# Reshaping a minibinder for a bacterial FeoA-like protein

Our starting design was a 79-residue minibinder that laid its first strand alongside an exposed strand of its target, with helices and loops gathered around that seam. The target was a bacterial ferrous iron transporter FeoA-like domain-containing protein. Nothing was measured in a laboratory: every structure and every effect came from a computer prediction.

The target sequence: MALVEVNKGIKVVLNNIAYGASLKRKLQDMGLTPGVEFTVISKTSHGPLIIELRGARVALGRGIAEKIDVSIA

The starting binder: SEEEEDEEEERRLLREALEAAREAGLSPEKVRRYFEEMVEDGKGELVLIIKVSPEYAAKNGKPRVIVIDENGNEIPLPQ

The predicted pose of the binder on its target:
């Protein structure tokens, strides 16, 4: 499912990032690699999604979050 | 209302990012601008790292705030 659809407080597992190779590689370098677990800690109806990933806190634009495929953990 | 709760949450998150920017010696004004673009655009294609992981910090120094554009480029946040 698309990360943008995940409700706050839910832990997920990353499947894939359906984005250009450069952004995908950069996010993977930051720890967003296939199989990683992370939590959606905040979201609003129009603003970014905030995730927490092994001590990192990341705000993702919704256009990017629409292209990140996850499974519920 | 849910809109008011969302706006309050956004302000709290922005405040956290601005504090992280000041702690890191980076421009709070640029961080605010990019955060607001992510909110106002509705479909923003930016990534704002509010806190880097310990592994990233050890590898790259200790920036606490990073903005990445849709092409994977880190946007400079000088003072």
């Amino acid at each position: 499912m698309a990360l943008v659809e995940v409700n706050k407080g839910i832990k997920v597992v990353l499947n894939n990032i359906a984005y250009g190779a450069s952004l995908k590689r950069k996010l993977q370098d930051m720890g967003l690699t296939p199989g990683v677990e992370f939590t959606v800690i905040s979201k609003t109806s129009h603003g970014p999604l905030i995730i927490e990933l092994r001590g990192a806190r990341v705000a993702l634009g919704r256009g990017i979050a629409e292209k990140i495929d996850v499974s519920i953990a | 209302s849910e809109e008011e709760e969302d706006e309050e949450e956004e302000r709290r998150l922005l405040r956290e990012a601005l504090e992280a920017a000041r702690e890191a010696g980076l421009s709070p004004e640029k961080v605010r601008r990019y955060f607001e673009e992510m909110v106002e655009d509705g479909k923003g294609e930016l990534v704002l790292i509010i806190k880097v992981s310990p592994e990233y910090a050890a590898k790259n120094g200790k920036p606490r705030v990073i903005v990445i554009d849709e092409n994977g480029n880190e946007i400079p946040l000088p003072q």

Along the seam, binder residues 44 to 51 used their backbone to hydrogen-bond with target Arg57, Ala59, Gly61, Arg62 and Gly63. Binder Val47 and Ile49 faced hydrophobic target residues, including Leu27, Met30, Val58 and Leu60. The binder's first helix reached target Thr44, Ile50 and Arg57, and its second helix rested Met38 against target Pro48.

Each step was compared with the reference, meaning the best design up to that point.

## p.Ile50Leu

Binder Ile50, in the first strand, shared a backbone hydrogen bond with target Arg57 and also leaned against it. Predicted binding with p.Ile50Leu worsened, and the reference stood. The variant could not be placed reliably. Moving the side chain's branch point may have spoiled the fit in this setting.

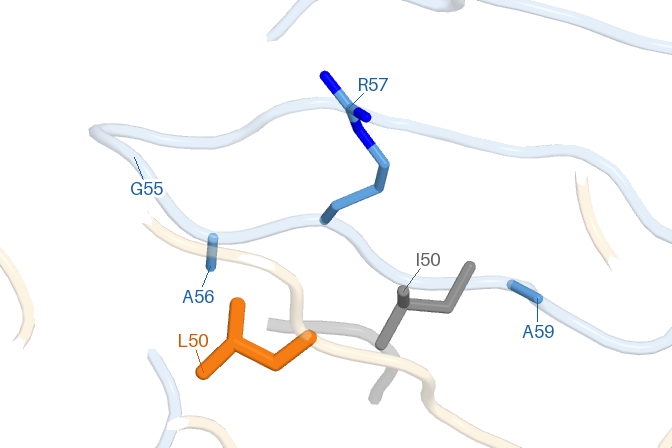
The p.Ile50Leu variant laid onto the earlier pose near target Arg57 and Ala59, with the old side chain gray, the new one orange and target residues blue. These views use one predicted model apiece and draw its polar contacts as dashes; some don't hold up in repeat predictions, and the text doesn't count them.

## p.Leu46Ser

In the loop leading into that strand, binder Leu46 bonded backbone to backbone with target Gly61. The modelled interaction of the p.Leu46Ser variant lost strength against the reference, and the swap was dropped. No dependable pose emerged. Since serine can make the same backbone bond, the leucine side chain probably contributed something of its own.

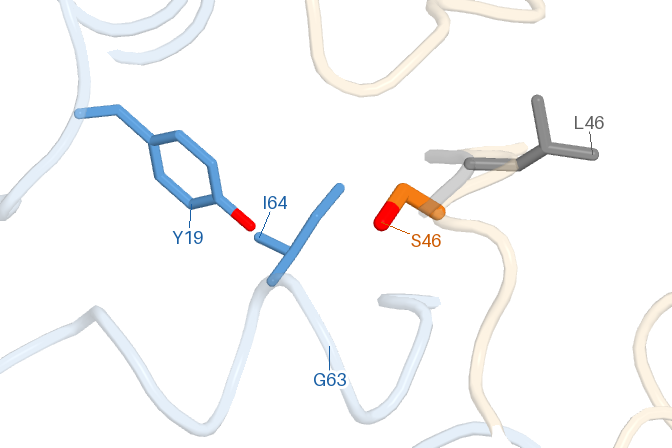
The p.Leu46Ser swap beside target Tyr19, Gly63 and Ile64.

## p.Ile49Asp

Binder Ile49, in the first strand, nestled against target Met30 and Val58. For p.Ile49Asp, the predicted consequence was far worse binding, so isoleucine stayed. The variant's placement was uncertain, but a likely cost was burying a charge: aspartate would have to shed its water beside side chains that offered it no polar partner.

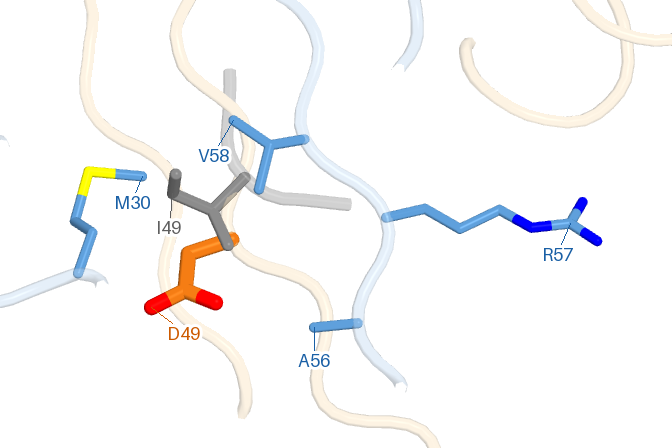
The p.Ile49Asp swap with target Met30 and Val58.

## p.Leu46Met

This step returned to binder Leu46, the backbone partner of target Gly61. According to the model, p.Leu46Met decreased binding, and it was set aside. There was no trustworthy pose to inspect. With both a small polar residue and a flexible hydrophobic one falling short, the loop may have depended on leucine's particular shape.

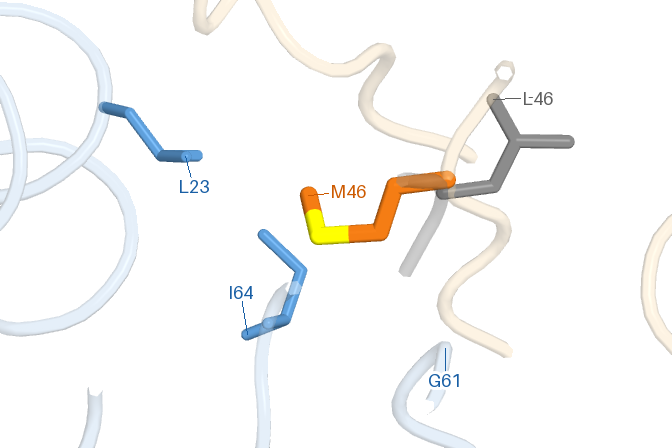
The p.Leu46Met swap near target Leu23, Gly61 and Ile64.

## p.Leu13Phe

On the binder's first helix, Leu13 touched target Ile50. Predicted binding with p.Leu13Phe improved greatly, and this variant became the reference.

The phenylalanine kept target Ile50 and also reached Arg57, Val58 and Ala59, although binder Tyr56 lost touch with target Met30. The broad, flat ring probably filled space that leucine had left open, letting the helix press on the same target strand that the binder's backbone already held.

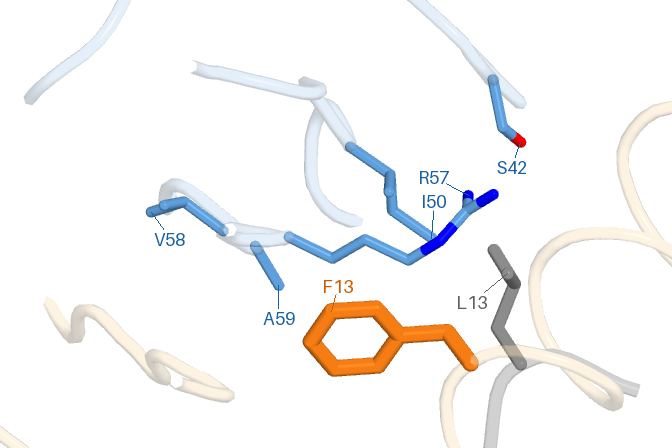
The p.Leu13Phe swap with target Ile50, Arg57, Val58 and Ala59.

## p.Phe35Leu

Binder Phe35, on the second helix, lay against target Pro48. The computed interaction of the p.Phe35Leu variant was far weaker than the reference's, so phenylalanine remained. No reliable arrangement was found. Aromatic rings stack well on proline, and leucine may have lost that fit or left the binder's own core less well filled.

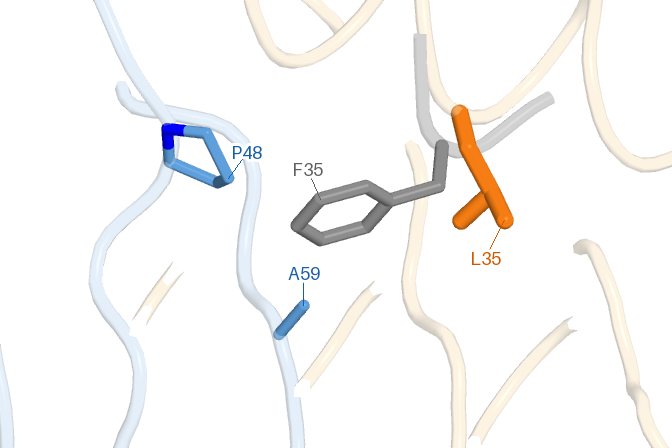
The p.Phe35Leu swap beside target Pro48 and Ala59.

## p.Glu10Val + p.Leu48Val + p.Ile50Val + p.Ile75Leu

Binder Glu10, on the first helix, hydrogen-bonded to target Thr44. The strand's Leu48 and Ile50 paired with the backbone of target Ala59 and Arg57, while binder Ile75, in a loop, had no steady partner. Taken together, these swaps worsened predicted binding, and none was kept.

Val10 traded target Thr44 for a contact with target Ile50, the strand's backbone bonds survived, and binder Met38 picked up target Gly61. The lost hydrogen bond was a plausible cost, but no single swap could be blamed.

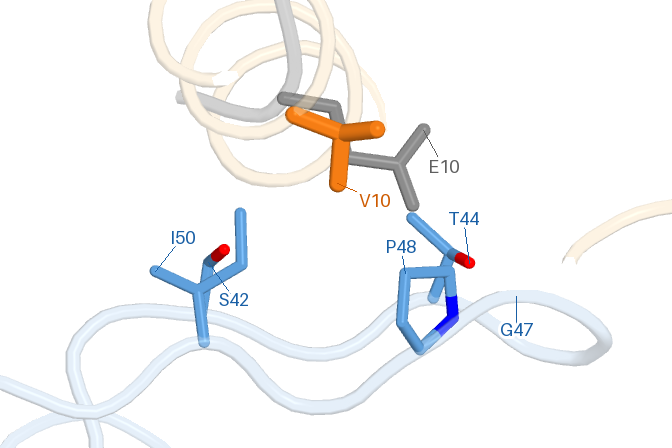
The p.Glu10Val swap near target Ser42, Thr44 and Ile50.

## p.Phe13Gln

Binder Phe13 covered target Ile50 and the stretch from Arg57 to Ala59. In the model, p.Phe13Gln sharply decreased binding, and the ring was retained.

Glutamine still touched target Ile50 and hydrogen-bonded to Ser42, but it no longer reached that stretch, and polar contacts shifted along the binder's helix. Leucine had missed the same surface, which suggested that covering it was worth more than a new hydrogen bond.

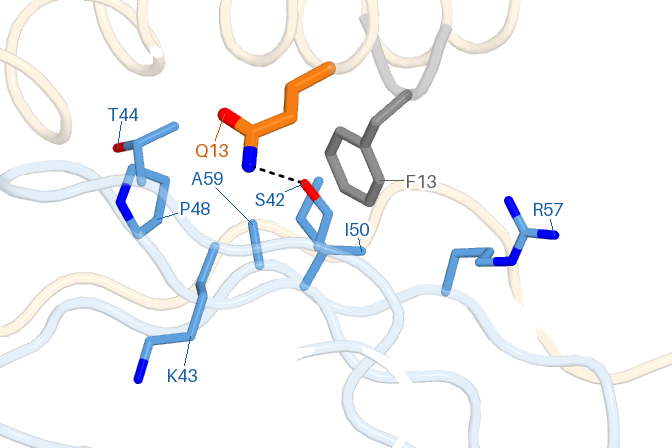
The p.Phe13Gln swap with target Ser42, Ile50, Arg57 and Ala59.

## p.Leu48Val

Binder Leu48, the strand partner of target Ala59, was now changed alone. Predicted binding with p.Leu48Val held about level, leaving the reference in place. The backbone bond persisted, and binder Tyr56 gained contact with target Asp29 and Met30. This position seemed to work mainly through its backbone, so the earlier combined loss probably involved the other swaps.

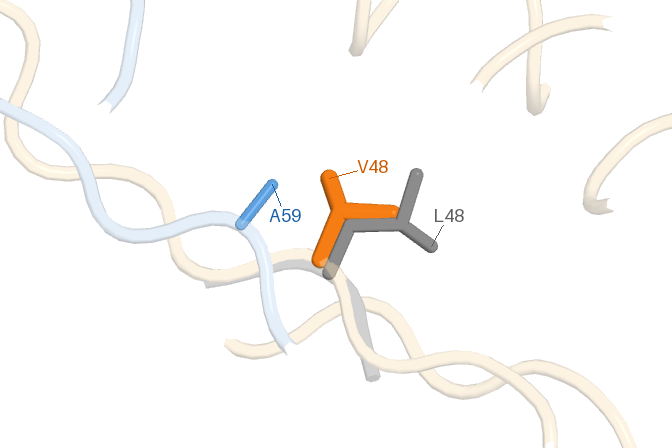
The p.Leu48Val swap opposite target Ala59.

## p.Glu9Ile

Binder Glu9, on the first helix, rested against target Ile41 and Ser42. The modelled interaction of the p.Glu9Ile variant kept roughly the strength of the reference, and the swap was not adopted. Isoleucine touched the same residues, suggesting that the charge mattered little here.

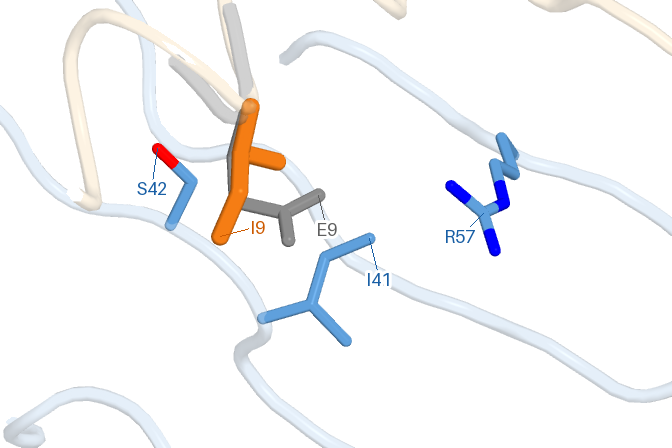
The p.Glu9Ile swap near target Ile41, Ser42 and Arg57.

## p.Met38Glu + p.Gly44Tyr + p.Val52Leu + p.Gly72Phe

Binder Met38 sat against target Pro48, Ala59 and Leu60. In the binder's loops, Gly44 bonded to the backbone of target Arg62 and Gly63, Val52 grazed target Gly55, and Gly72 brushed target Ser22, Leu23 and Lys26. The predicted consequence of this set was far worse binding, and it was discarded.

The complex had no convincing pose. A charge in methionine's hydrophobic seat, or large rings in place of glycines, could each have done harm, but their effects could not be separated.

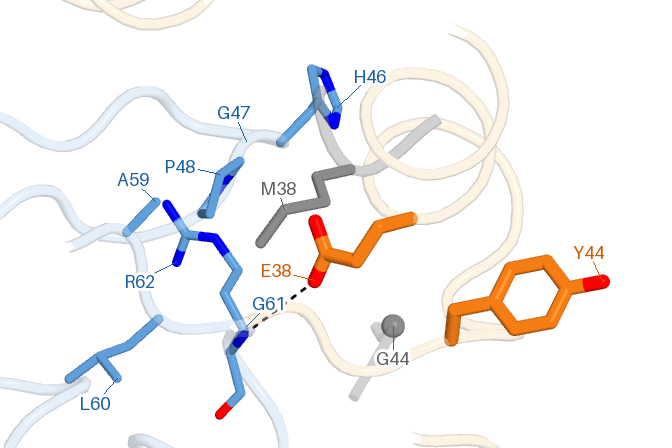
The p.Met38Glu + p.Gly44Tyr swaps with target Pro48, Ala59, Leu60 and Arg62.

## p.Gly44Ser

Binder Gly44, with its backbone bonds to target Arg62 and Gly63, was next changed by itself. According to the model, p.Gly44Ser increased binding, and it joined Phe13 in the reference.

Serine preserved those bonds, and binder Val47 gained a contact with target Ile64. Serine found no new partner itself, so the benefit may have been indirect: a small, neutral residue less flexible than glycine could have steadied the loop.

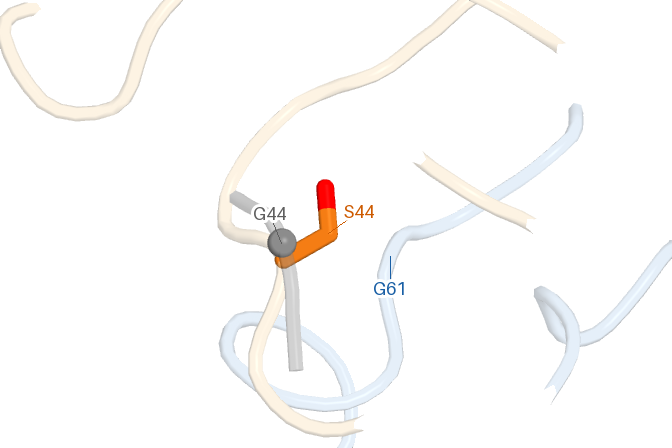
The p.Gly44Ser swap beside target Gly61.

## p.Glu74Asp

Binder Glu74, in a loop near the chain's end, formed a salt bridge with target Lys26. Predicted binding with p.Glu74Asp was about the same, and the reference kept glutamate. Aspartate made the bridge too, presumably because the long, flexible lysine could accommodate a shorter acid.

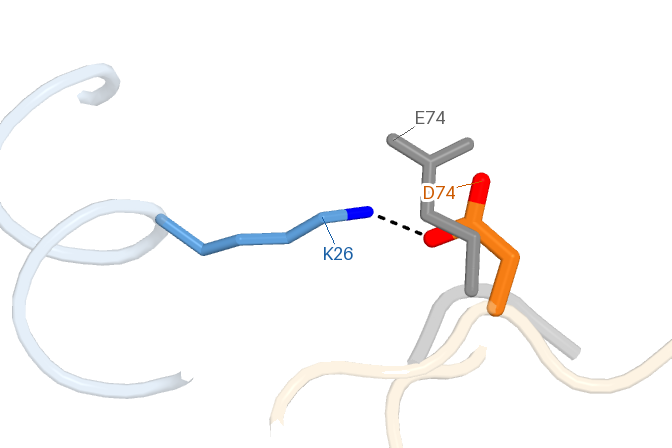
The p.Glu74Asp swap with target Lys26.

## p.Ser44Asp

Binder Ser44 held the backbone of target Arg62 and Gly63. The computed interaction of the p.Ser44Asp variant lost strength against the reference, so serine stayed.

Aspartate pressed against both residues and added a backbone bond to target Ile64, while binder Val39 met target Pro48. Yet binder Phe35, Met38 and Glu45 lost their respective contacts with target Pro48, Leu60 and Gly63. The local gains apparently came at the expense of more useful packing nearby.

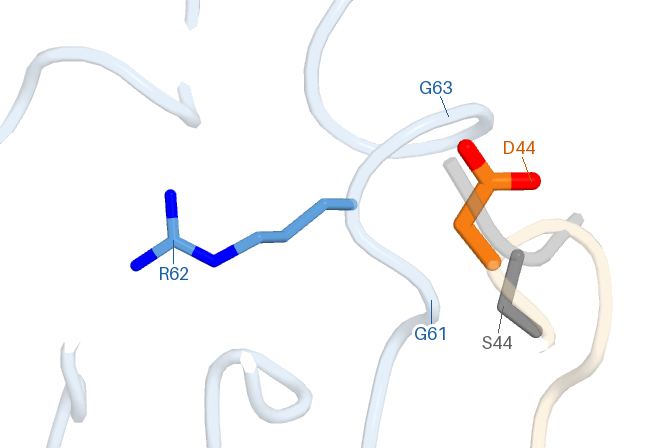
The p.Ser44Asp swap near target Gly61, Arg62 and Gly63.

## p.Glu45Tyr

Next along the binder's loop, Glu45 hydrogen-bonded to target Tyr19 and lay against it, Gly63 and Ile64. For p.Glu45Tyr, the prediction was weaker binding, and the swap was left behind.

The new tyrosine kept target Gly63 and Ile64 but lost Tyr19, while binder Lys43 gained a salt bridge with target Glu66. The bulky ring may have suited this loop poorly; whether the lost hydrogen bond mattered was unclear.

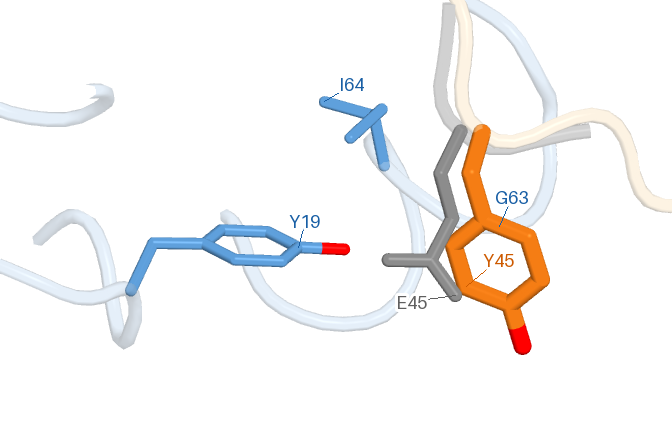
The p.Glu45Tyr swap with target Tyr19, Gly63 and Ile64.

## p.Asp6Ser + p.Glu45Lys + p.Ile50Leu + p.Ile66Glu

Binder Asp6, on the first helix, formed a salt bridge with target Lys8 and touched Ser42, Lys43 and Thr44. Binder Glu45 met target Tyr19, Gly63 and Ile64, binder Ile50 paired with target Arg57, and Ile66, on the binder's second strand, had no lasting target contact. According to the model, this combination increased binding, and all four swaps entered the reference.

Ser6 gave up the salt bridge but hydrogen-bonded with target Ser42 and Lys43, and binder Glu3 engaged target Thr44 and Ser45. Lys45 lost target Tyr19, Leu50 kept its backbone bond, and Glu66 formed a salt bridge with target Lys26. Binder Phe13 slipped off target Val58, as did binder Val47 off target Leu27.

The new polar contacts may have outweighed those losses, though no swap could take the credit alone. Notably, p.Ile50Leu had been unfavorable by itself in the starting design, so either its context mattered or its companions covered its cost.

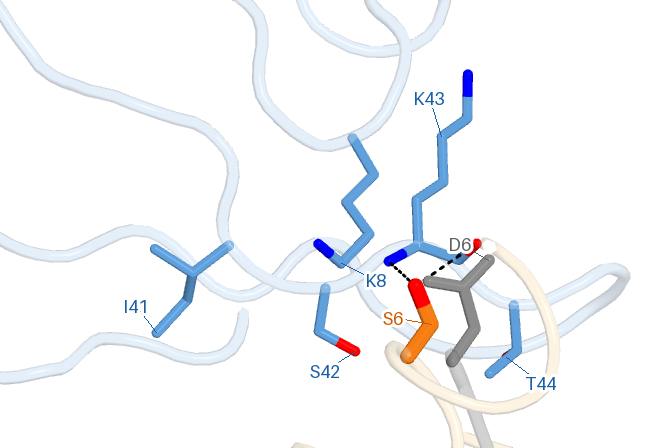
The p.Asp6Ser swap near target Lys8, Ser42, Lys43 and Thr44.

## p.Phe13Leu + p.Val39Gly + p.Ser44Asp + p.Lys45Asp

Binder Phe13 lay on target Ile50, Arg57 and Ala59, while Val39, on the second helix, skimmed target His46 through Pro48. Binder Ser44 bonded to target Arg62 and Gly63, and binder Lys45 touched target Gly63 and Ile64. This variant's modelled interaction fell far below that of the reference, which was retained.

Leu13 no longer reached target Ala59, Gly39 stayed marginal, Asp44 kept its backbone bonds, and Asp45 made only glancing contact. Binder Ser6, Val47 and Lys51 also lost packing. Leu13 and Asp44 had each fared worse in single comparisons, so both probably contributed.

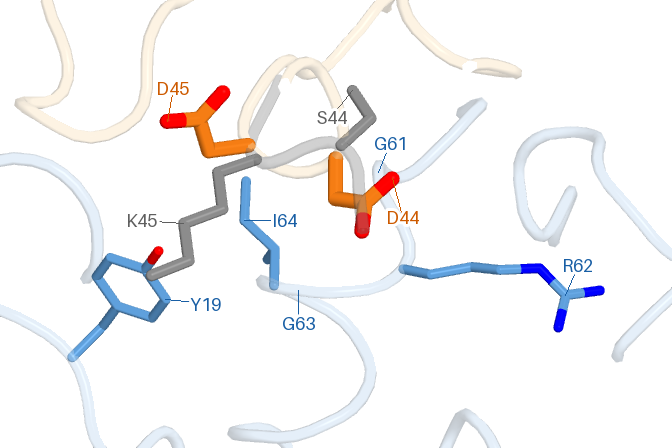
The p.Ser44Asp + p.Lys45Asp swaps with target Tyr19, Arg62, Gly63 and Ile64.

## p.Met38His + p.Gly42His + p.Lys51His + p.Gly72Trp

Binder Met38 covered target Pro48, Ala59 and Leu60, and the first strand's Lys51 leaned on target Met30. In the binder's loops, Gly42 only grazed target His46, Arg62 and Gly63, as Gly72 did target Ser22, Leu23 and Lys26. Together, these swaps made predicted binding far worse, and none was carried forward.

His38 kept target Pro48 and hydrogen-bonded to Gly61 but left Ala59 and Leu60, while His51 left target Met30. His42 settled against target His46, and Trp72 against target Ser22 and Leu23. These peripheral additions probably could not repay the lost hydrophobic packing, though individual effects remained unresolved.

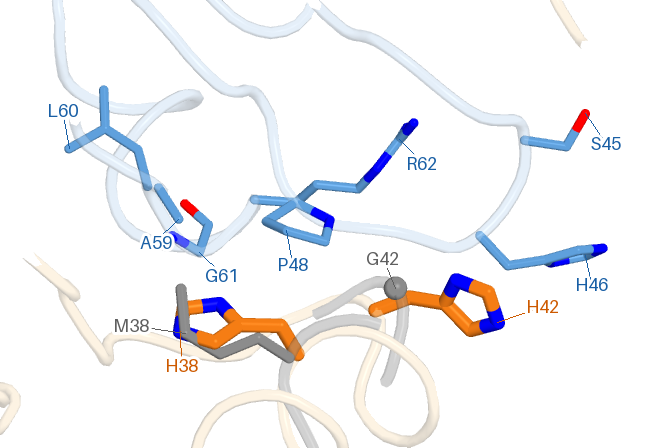
The p.Met38His + p.Gly42His swaps near target His46, Pro48, Ala59, Leu60 and Gly61.

## The final design: p.Asp6Ser + p.Leu13Phe + p.Gly44Ser + p.Glu45Lys + p.Ile50Leu + p.Ile66Glu

The best design overall had a confidently modelled interface and was predicted to bind far better than the start.

Its sequence was: SEEEESEEEERRFLREALEAAREAGLSPEKVRRYFEEMVEDGKSKLVLILKVSPEYAAKNGKPRVEVIDENGNEIPLPQ

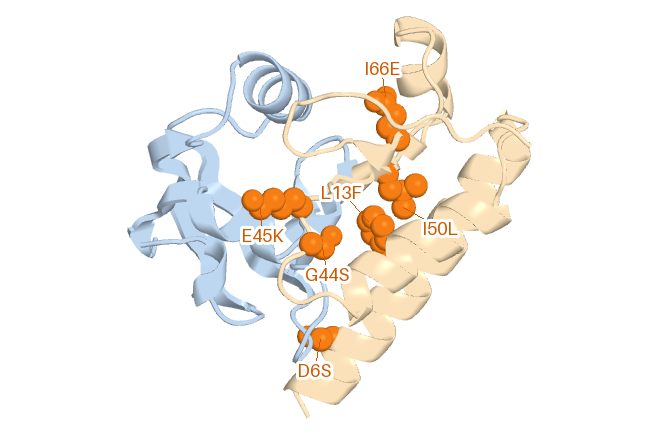
The whole final complex, with the target pale blue, the binder pale orange and side chains that differ from the start as orange spheres.

So what did this target want? The predictions favored a binder loop and strand paired with the target backbone between Gly55 and Gly63, flanked by hydrophobic side chains. The clearest preferences on the binder were an aromatic ring at 13 over target Ile50 and Ala59, another at 35 against target Pro48, leucine at 46, isoleucine at 49 against target Met30 and Val58, and a small, neutral serine at 44. Binder Met38 and Val47 added hydrophobic contact, though neither was tested alone.

Around the rim, the favored design offered polar residues at 3, 6 and 10 to the target's Ser42 to Ser45 stretch, and acids at 66 and 74 to target Lys26, with their separate contributions unproven. Binder positions 9, 48 and 74 tolerated the single swaps tried.

The predictions argued against a charge at binder position 49, aspartate at 44, tyrosine at 45, serine or methionine at 46, and the loss of either aromatic ring. More broadly, they favored keeping the hydrophobic surface beside the paired strands covered, even when uncovering it brought a new hydrogen bond.